The target is the small ribosomal subunit protein bS6c from red algae (Rhodophyta).

Target sequence: MITTQKQLVLTKYETIIILKSDLSEDNITELIDKYQEVLAKNHTKNIFIQNRGRRHLIYPIKQYHDGIFIQINYEANGILVNLFAKLLKFDENVLRFMTIKNMLEKL

Starting binder sequence: DEAKEKLLELFKQYLASLEDNEGQLFEMDFDFSKASPKEVKKYIEEFLKENGLPLPSELEKIFKKYLDNQ

Structure prediction before any mutation:
């Protein structure tokens, strides 16, 4: 009863990605397609990607005062979240990102 | 509920923009859809305190602007 229920560990996540504001719309589209492909390859459910647009940053990041905000909502396990985080961490186009894990289902 | 939506938007932008939180995973166990703006404000304050994060002036402005009857 204990171990084979790992499919129940699909949890709702929300990742906010802040991209460099000097990226072209074509570059942004290519990045979004890349992120969607990575998520889709790993059996992620209910992927919803929103380009929230260019926004002024509350605090400058790497001397950028604006950023392009991408919001991604998805359901996945922790392995995928770590893989996705590594992808974003080493992407030169990404200024910052953060992920929110929804813990409402903590029993 | 425009106040709640604005508050949550700025809260998430604040967390995402912090240099010390580059790529950090935040766990939240709160149902924002059913909560009042006051309950959301209280949760945000407690969340920031538990994570050792300061309350930014932008969030304080929203608290005052939309939640002035405390």

All structures here are modelled, and all effects on binding are computed estimates that no experiment has tested.

Step 1. Binder Asn21, in a loop, only grazes target Phe97 and Met98. Is complex formation favoured or disfavoured by Asn21Leu?

Prediction: Disfavoured. The variant cannot be placed on the target with confidence, so there are no contacts to explain the loss. The starting design remains the reference, the best design so far, on which each step builds.

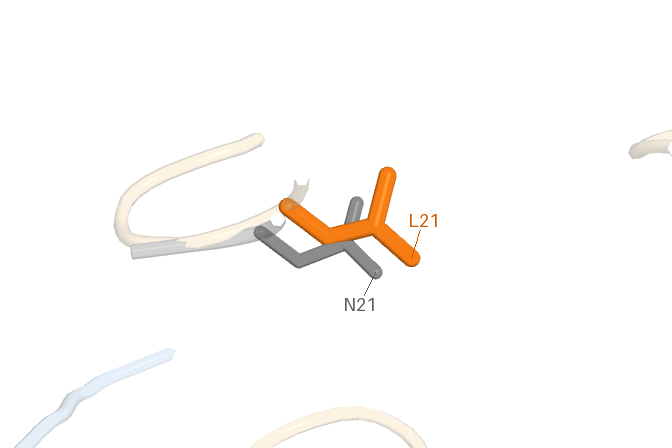
Asn21Leu, with the old side chain in gray and the new in orange; target residues, blue in these close-ups, are too distant to appear. Only one of the repeated predictions is pictured each time, with dashes for its possible hydrogen bonds; the text follows the consensus of the predictions, so the two can differ.

Step 2. Leu8, in the binder's first helix, makes no steady contact with the target. How would you summarise the binding consequence of Leu8Ile?

Prediction: Enhanced binding. Ile8 makes no steady contact either, so the interface does not explain the gain, and any benefit is presumably indirect. Ile8 joins the reference.

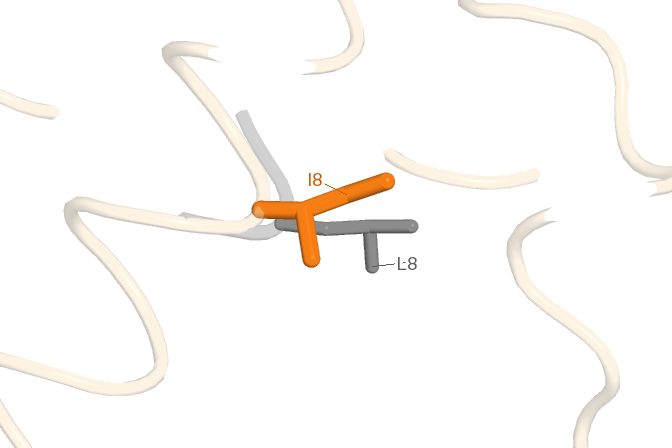
Leu8Ile, with no target residue close enough to draw.

Step 3. In the binder's loop, Asn21 and Glu22 brush target Phe97, while Gln24 forms a backbone-to-backbone hydrogen bond with target Thr99. What verdict would you give Asn21Tyr, Glu22Asp and Gln24Lys together?

Prediction: Favourable; binding goes up. Tyr21 packs against target Met98, Asp22 rests on target Arg96 and hydrogen-bonds to the backbone of Phe97, and Lys24 keeps the backbone bond. The loop seems better anchored to this target strand, though the step cannot apportion the credit. All three mutations are carried forward.

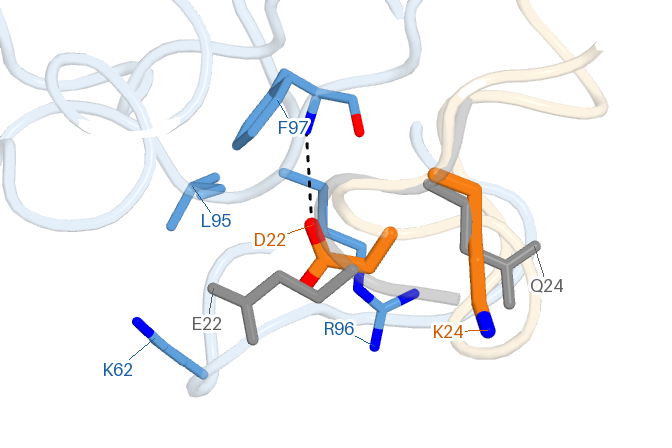
Glu22Asp and Gln24Lys, with target Lys62, Leu95, Arg96 and Phe97.

Step 4. Binder Asp22 now touches target Arg96 and bonds to the backbone of target Phe97. Would Asp22Glu alone disrupt binding?

Prediction: Yes, binding is weakened. Glu22 still lies against Arg96 but loses the hydrogen bond. The charge is unchanged, so the extra methylene probably carries the carboxylate past its backbone partner. Asp22 stays.

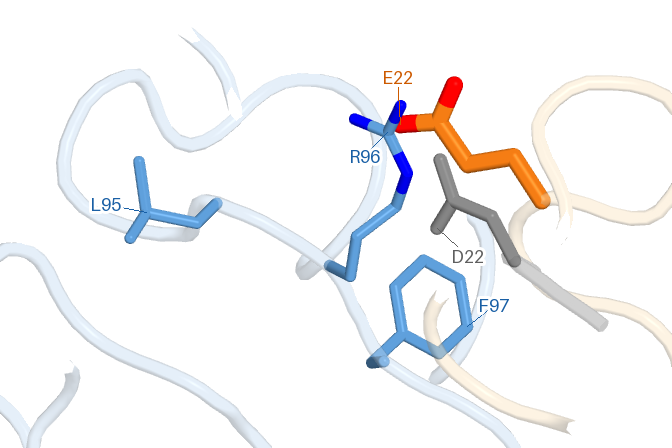
Asp22Glu, with target Leu95, Arg96 and Phe97.

Step 5. Binder Ile8 has no steady target partner, Asp22 engages target Arg96 and Phe97, and Lys24 pairs with the backbone of target Thr99. Does combining Ile8Leu, Asp22Glu and Lys24Gln reduce binding?

Prediction: Yes, it reduces it greatly. Leu8 stays out of contact, Glu22 again lacks its hydrogen bond, and Gln24 merely skims target Met98 and Thr99. Losing neighbouring bonds may loosen the loop, and the benefit of Ile8 is given up as well. The reference stands.

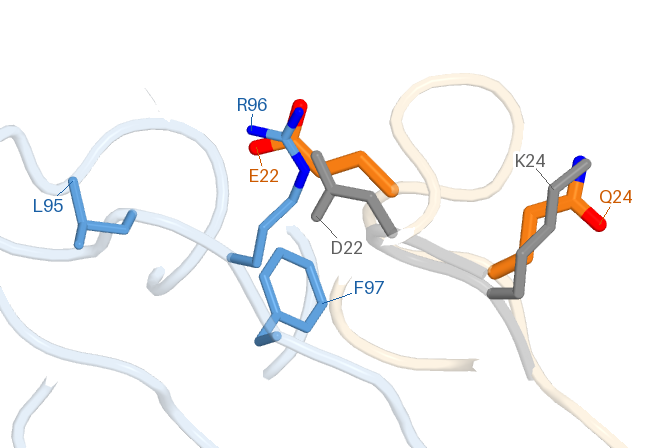
Asp22Glu and Lys24Gln, with target Leu95, Arg96 and Phe97.

Step 6. Along the binder's loop, Lys24 bonds to the backbone of target Thr99, and Glu27 packs on target Lys101 and Met103. Binder Met28 lies on target Ile100 and makes backbone bonds to Lys101 and Met103. Do Lys24Ala, Glu27Ile and Met28Phe together reduce affinity?

Prediction: Yes, affinity seems to decrease. Ala24 and Phe28 preserve their predecessors' contacts, but Ile27 touches only Met103. Removing an acid from beside the positive Lys101 may be costly, although no single mutation can be blamed. The set is dropped.

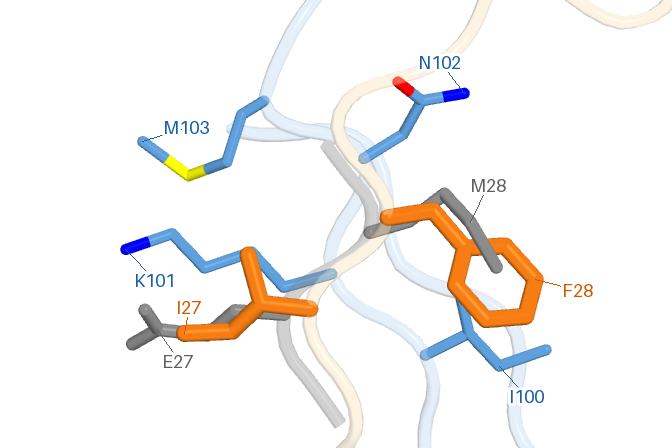
Met28Phe and Glu27Ile, with target Ile100, Lys101, Asn102 and Met103.

Step 7. Pro56, in a later binder loop, sits just within reach of target Ile58. Is complex formation favoured or disfavoured by Pro56Leu?

Prediction: Disfavoured. Leu56 does pack on Ile58, but binder Leu18 and Tyr21 lose their hold on target Tyr59 and Met98, respectively. Proline restricts the backbone, and that may be worth more than the added hydrophobic contact. Pro56 is kept.

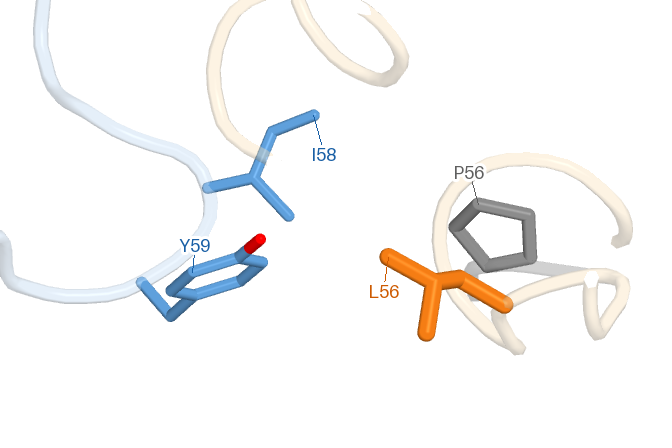
Pro56Leu, with the old binder laid onto the new pose beside target Ile58 and Tyr59.

Step 8. Ala16, in the binder's first helix, packs on target Ile16 and Met98. In the binder's loop, Leu25 lies on target Tyr13, Thr99 and Lys101, and Asp29 grazes target Leu104. What is the binding consequence of Ala16Met, Leu25Tyr and Asp29Gln together?

Prediction: Sharply reduced binding. Yet Met16 adds target Ile18 and a backbone bond to Arg96, Tyr25 adds target Val81, and Gln29 packs on target Met103. Meanwhile, binder Tyr14 leaves target Ile58 and binder Ser17 loses its bond to Arg96. Added bulk may be shifting the helix, though the mutations cannot be separated. None is retained.

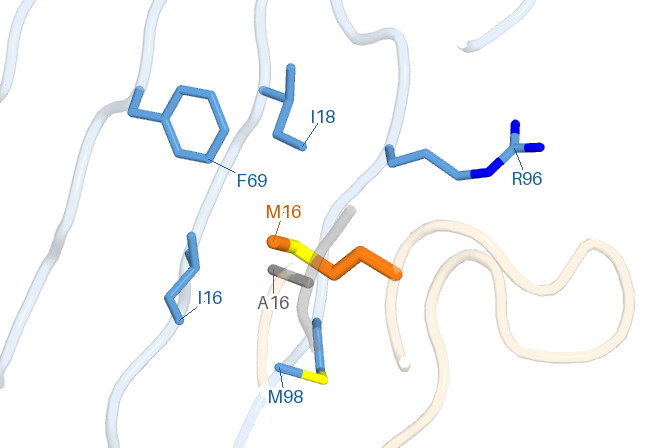
Ala16Met, with target Ile16, Ile18, Phe69, Arg96 and Met98.

Step 9. Binder Asp22 lies against target Arg96 and hydrogen-bonds to target Phe97. What verdict would you give Asp22Ala?

Prediction: Strongly unfavourable; binding goes far down. Ala22 has no steady target contact. Glutamate keeps the charge and the Arg96 contact and suffers less, which suggests that both an acid beside this arginine and a well-placed hydrogen bond matter. Asp22 remains.

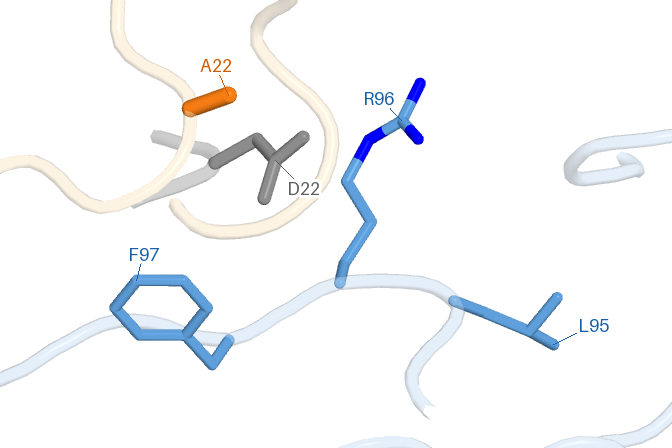
Asp22Ala, with target Leu95, Arg96 and Phe97.

Step 10. Binder Asp22 holds target Arg96 and Phe97, Leu25 rests on target Tyr13, Thr99 and Lys101, and Glu27 meets target Lys101 and Met103. Would Asp22Ala, Leu25Phe and Glu27Asp together disrupt binding?

Prediction: Yes, binding is severely disrupted. No reliable pose emerges. Asp22Ala is very damaging by itself and could account for the result, so little can be concluded about the other two mutations. The reference is unchanged.

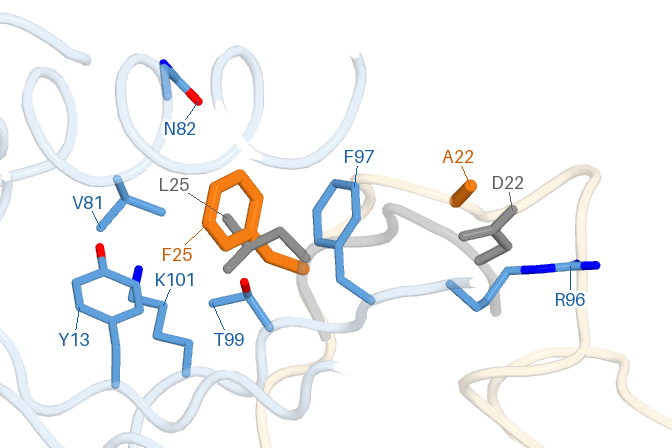
Leu25Phe and Asp22Ala, with target Tyr13, Val81, Asn82, Arg96, Phe97, Thr99 and Lys101.

Step 11. The methyl group of binder Ala16 faces target Ile16 and Met98. Does Ala16Phe reduce binding?

Prediction: Yes, it reduces it greatly. Phe16 additionally reaches target Ile18 and Phe97 and makes a backbone bond to Arg96, but binder Lys12 loses its salt bridge with target Glu14 and its packing on Ile100. As suspected with methionine, a large side chain probably displaces the helix from this hydrophobic patch. Ala16 stays.

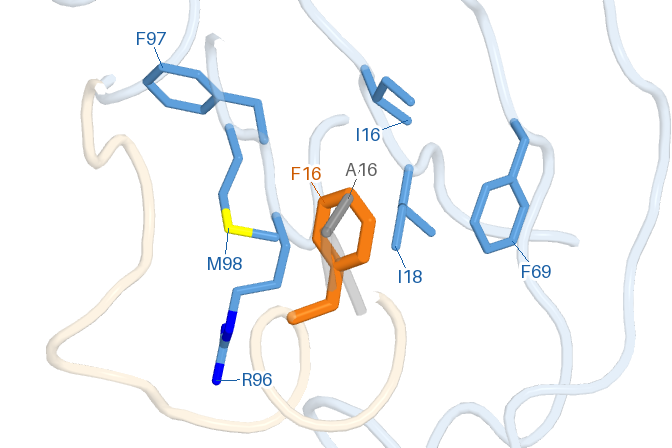
Ala16Phe, with target Ile16, Ile18, Phe69, Arg96, Phe97 and Met98.

Step 12. Leu53, in a binder loop, has no steady target partner. Does Leu53Ile reduce affinity?

Prediction: No, affinity seems steady. Ile53 also stays off the target, which probably makes this conservative swap easy to tolerate. The Leu18 and Tyr21 contacts lost in step 7 vanish here too, so such shifts alone are a poor guide to the outcome. The reference keeps Leu53.

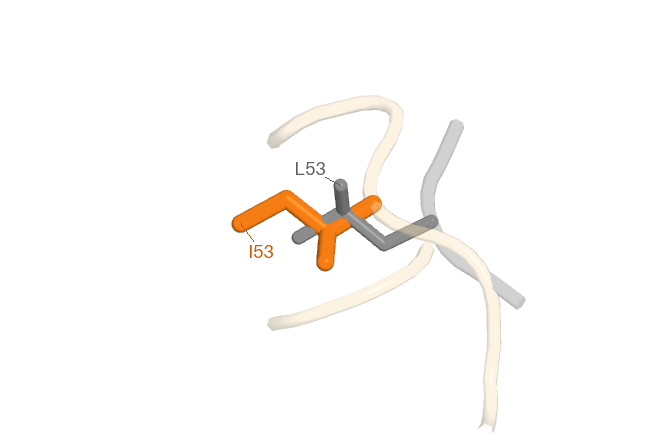
Leu53Ile, with the old binder laid onto the new pose and no target residue near enough to show.

Step 13. Glu19, in the loop after the binder's first helix, makes only glancing contact with target Arg96. Is complex formation favoured or disfavoured by Glu19Leu?

Prediction: Disfavoured. Leu19 is just as marginal a contact, and binder Ser17 loses its backbone bond to Arg96. An acid can attract an arginine without close packing, which may be what leucine gives up. Glu19 is retained.

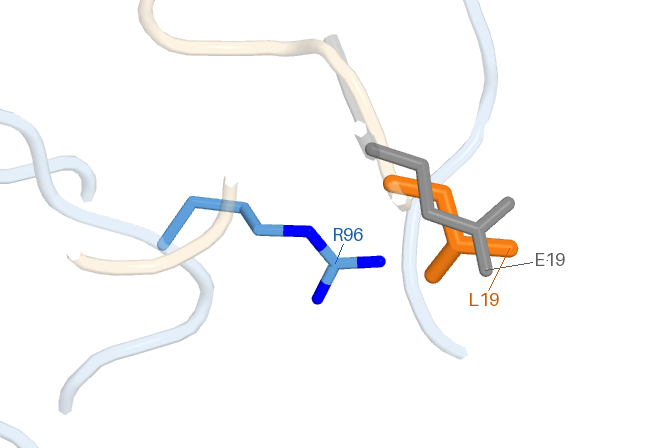
Glu19Leu, with target Arg96.

Step 14. The ring of binder Tyr21 packs on target Met98. How would you summarise the binding consequence of Tyr21Met?

Prediction: Reduced binding. Met21 leaves Met98 and only brushes target Phe97. Aromatic rings pair well with methionine sulfur, and a flexible aliphatic chain seems a poor substitute, consistent with the loss seen for leucine in step 1. Tyr21 stays.

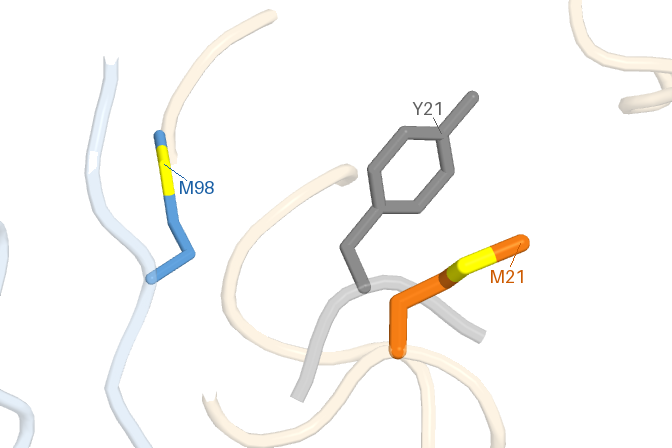
Tyr21Met, with target Met98.

Step 15. Pro54, in a binder loop, lightly touches target Tyr59. What verdict would you give Pro54Phe?

Prediction: Strongly unfavourable; binding falls steeply. Phe54 finds no steady partner, and binder Ser17, Leu18 and Tyr21 lose contacts. These changes do not explain the size of the drop, though the proline may help shape the binder. Pro54 is kept.

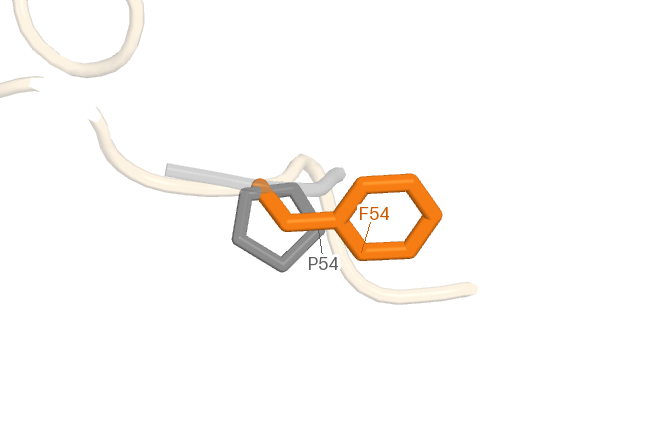
Pro54Phe, with the old binder laid onto the new pose and no target residue within drawing distance.

Step 16. Binder Met28 packs on target Ile100 and makes backbone bonds with target Lys101 and Met103. Would Met28Phe alone disrupt binding?

Prediction: No, it enhances binding. Phe28 still packs on Ile100, although the backbone bonds are no longer seen. A rigid ring may cover the isoleucine better, but the contacts do not establish this. The loss in step 6 now points toward Lys24Ala, Glu27Ile or the combination. Phe28 enters the reference.

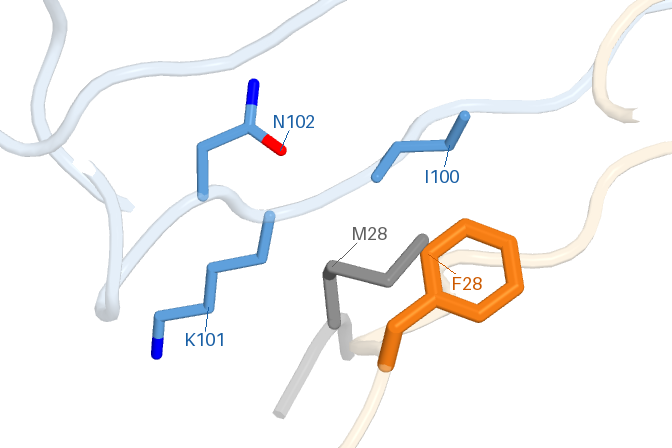
Met28Phe, with target Ile100, Lys101 and Asn102.

Step 17. Glu9, in the binder's first helix, packs against target Arg52 and forms a salt bridge with it. Does Glu9Asp reduce binding?

Prediction: Yes, it reduces it. Asp9 keeps the salt bridge but loses the packing, and binder Glu58 loses its own salt bridge with target Arg55. Glutamate's extra length probably lets it lie along the arginine. Glu9 stays.

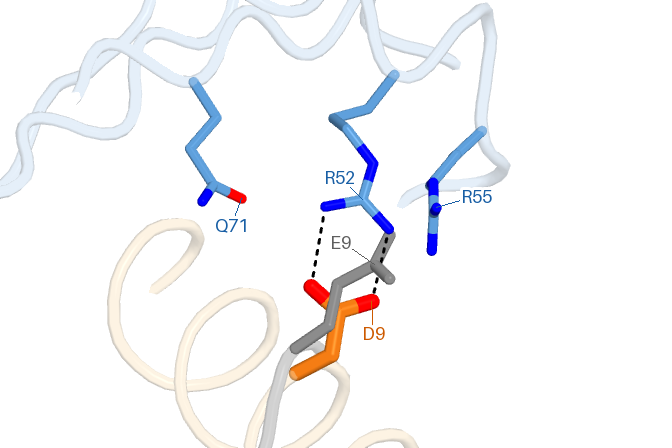
Glu9Asp, with target Arg52, Arg55 and Gln71.

The best design overall comes from step 16 and carries Leu8Ile, Asn21Tyr, Glu22Asp, Gln24Lys and Met28Phe. It is predicted to bind far better than the starting design, with a confidently modelled interface.

Final binder sequence: DEAKEKLIELFKQYLASLEDYDGKLFEFDFDFSKASPKEVKKYIEEFLKENGLPLPSELEKIFKKYLDNQ

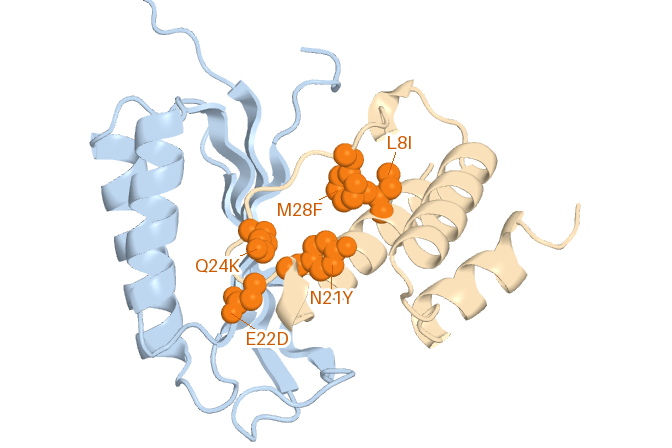
The final complex, with the target in pale blue, the binder in pale orange and the side chains that differ from the start as orange spheres.

The predictions favour a binder loop that follows the target strand from Arg96 to Lys101, held by backbone hydrogen bonds from binder Gly23, Lys24 and Phe26. Along it, they favour a short acid at binder position 22 for target Arg96 and the Phe97 backbone, and aromatic rings at 21 and 28 for target Met98 and Ile100. Binder Leu25 and Glu27 add packing, though neither is tested alone, and Glu19 is worth keeping near target Arg96.

In the binder's first helix, the models prefer a small residue at 16, the longer acid at 9 for target Arg52 and, for unexplained reasons, isoleucine at 8, while Lys12 pairs with target Glu14. They argue against adding bulk at binder position 16, lengthening or removing the acid at 22, and trading the prolines at 54 and 56 for large hydrophobic residues, even where a mutation creates new contacts.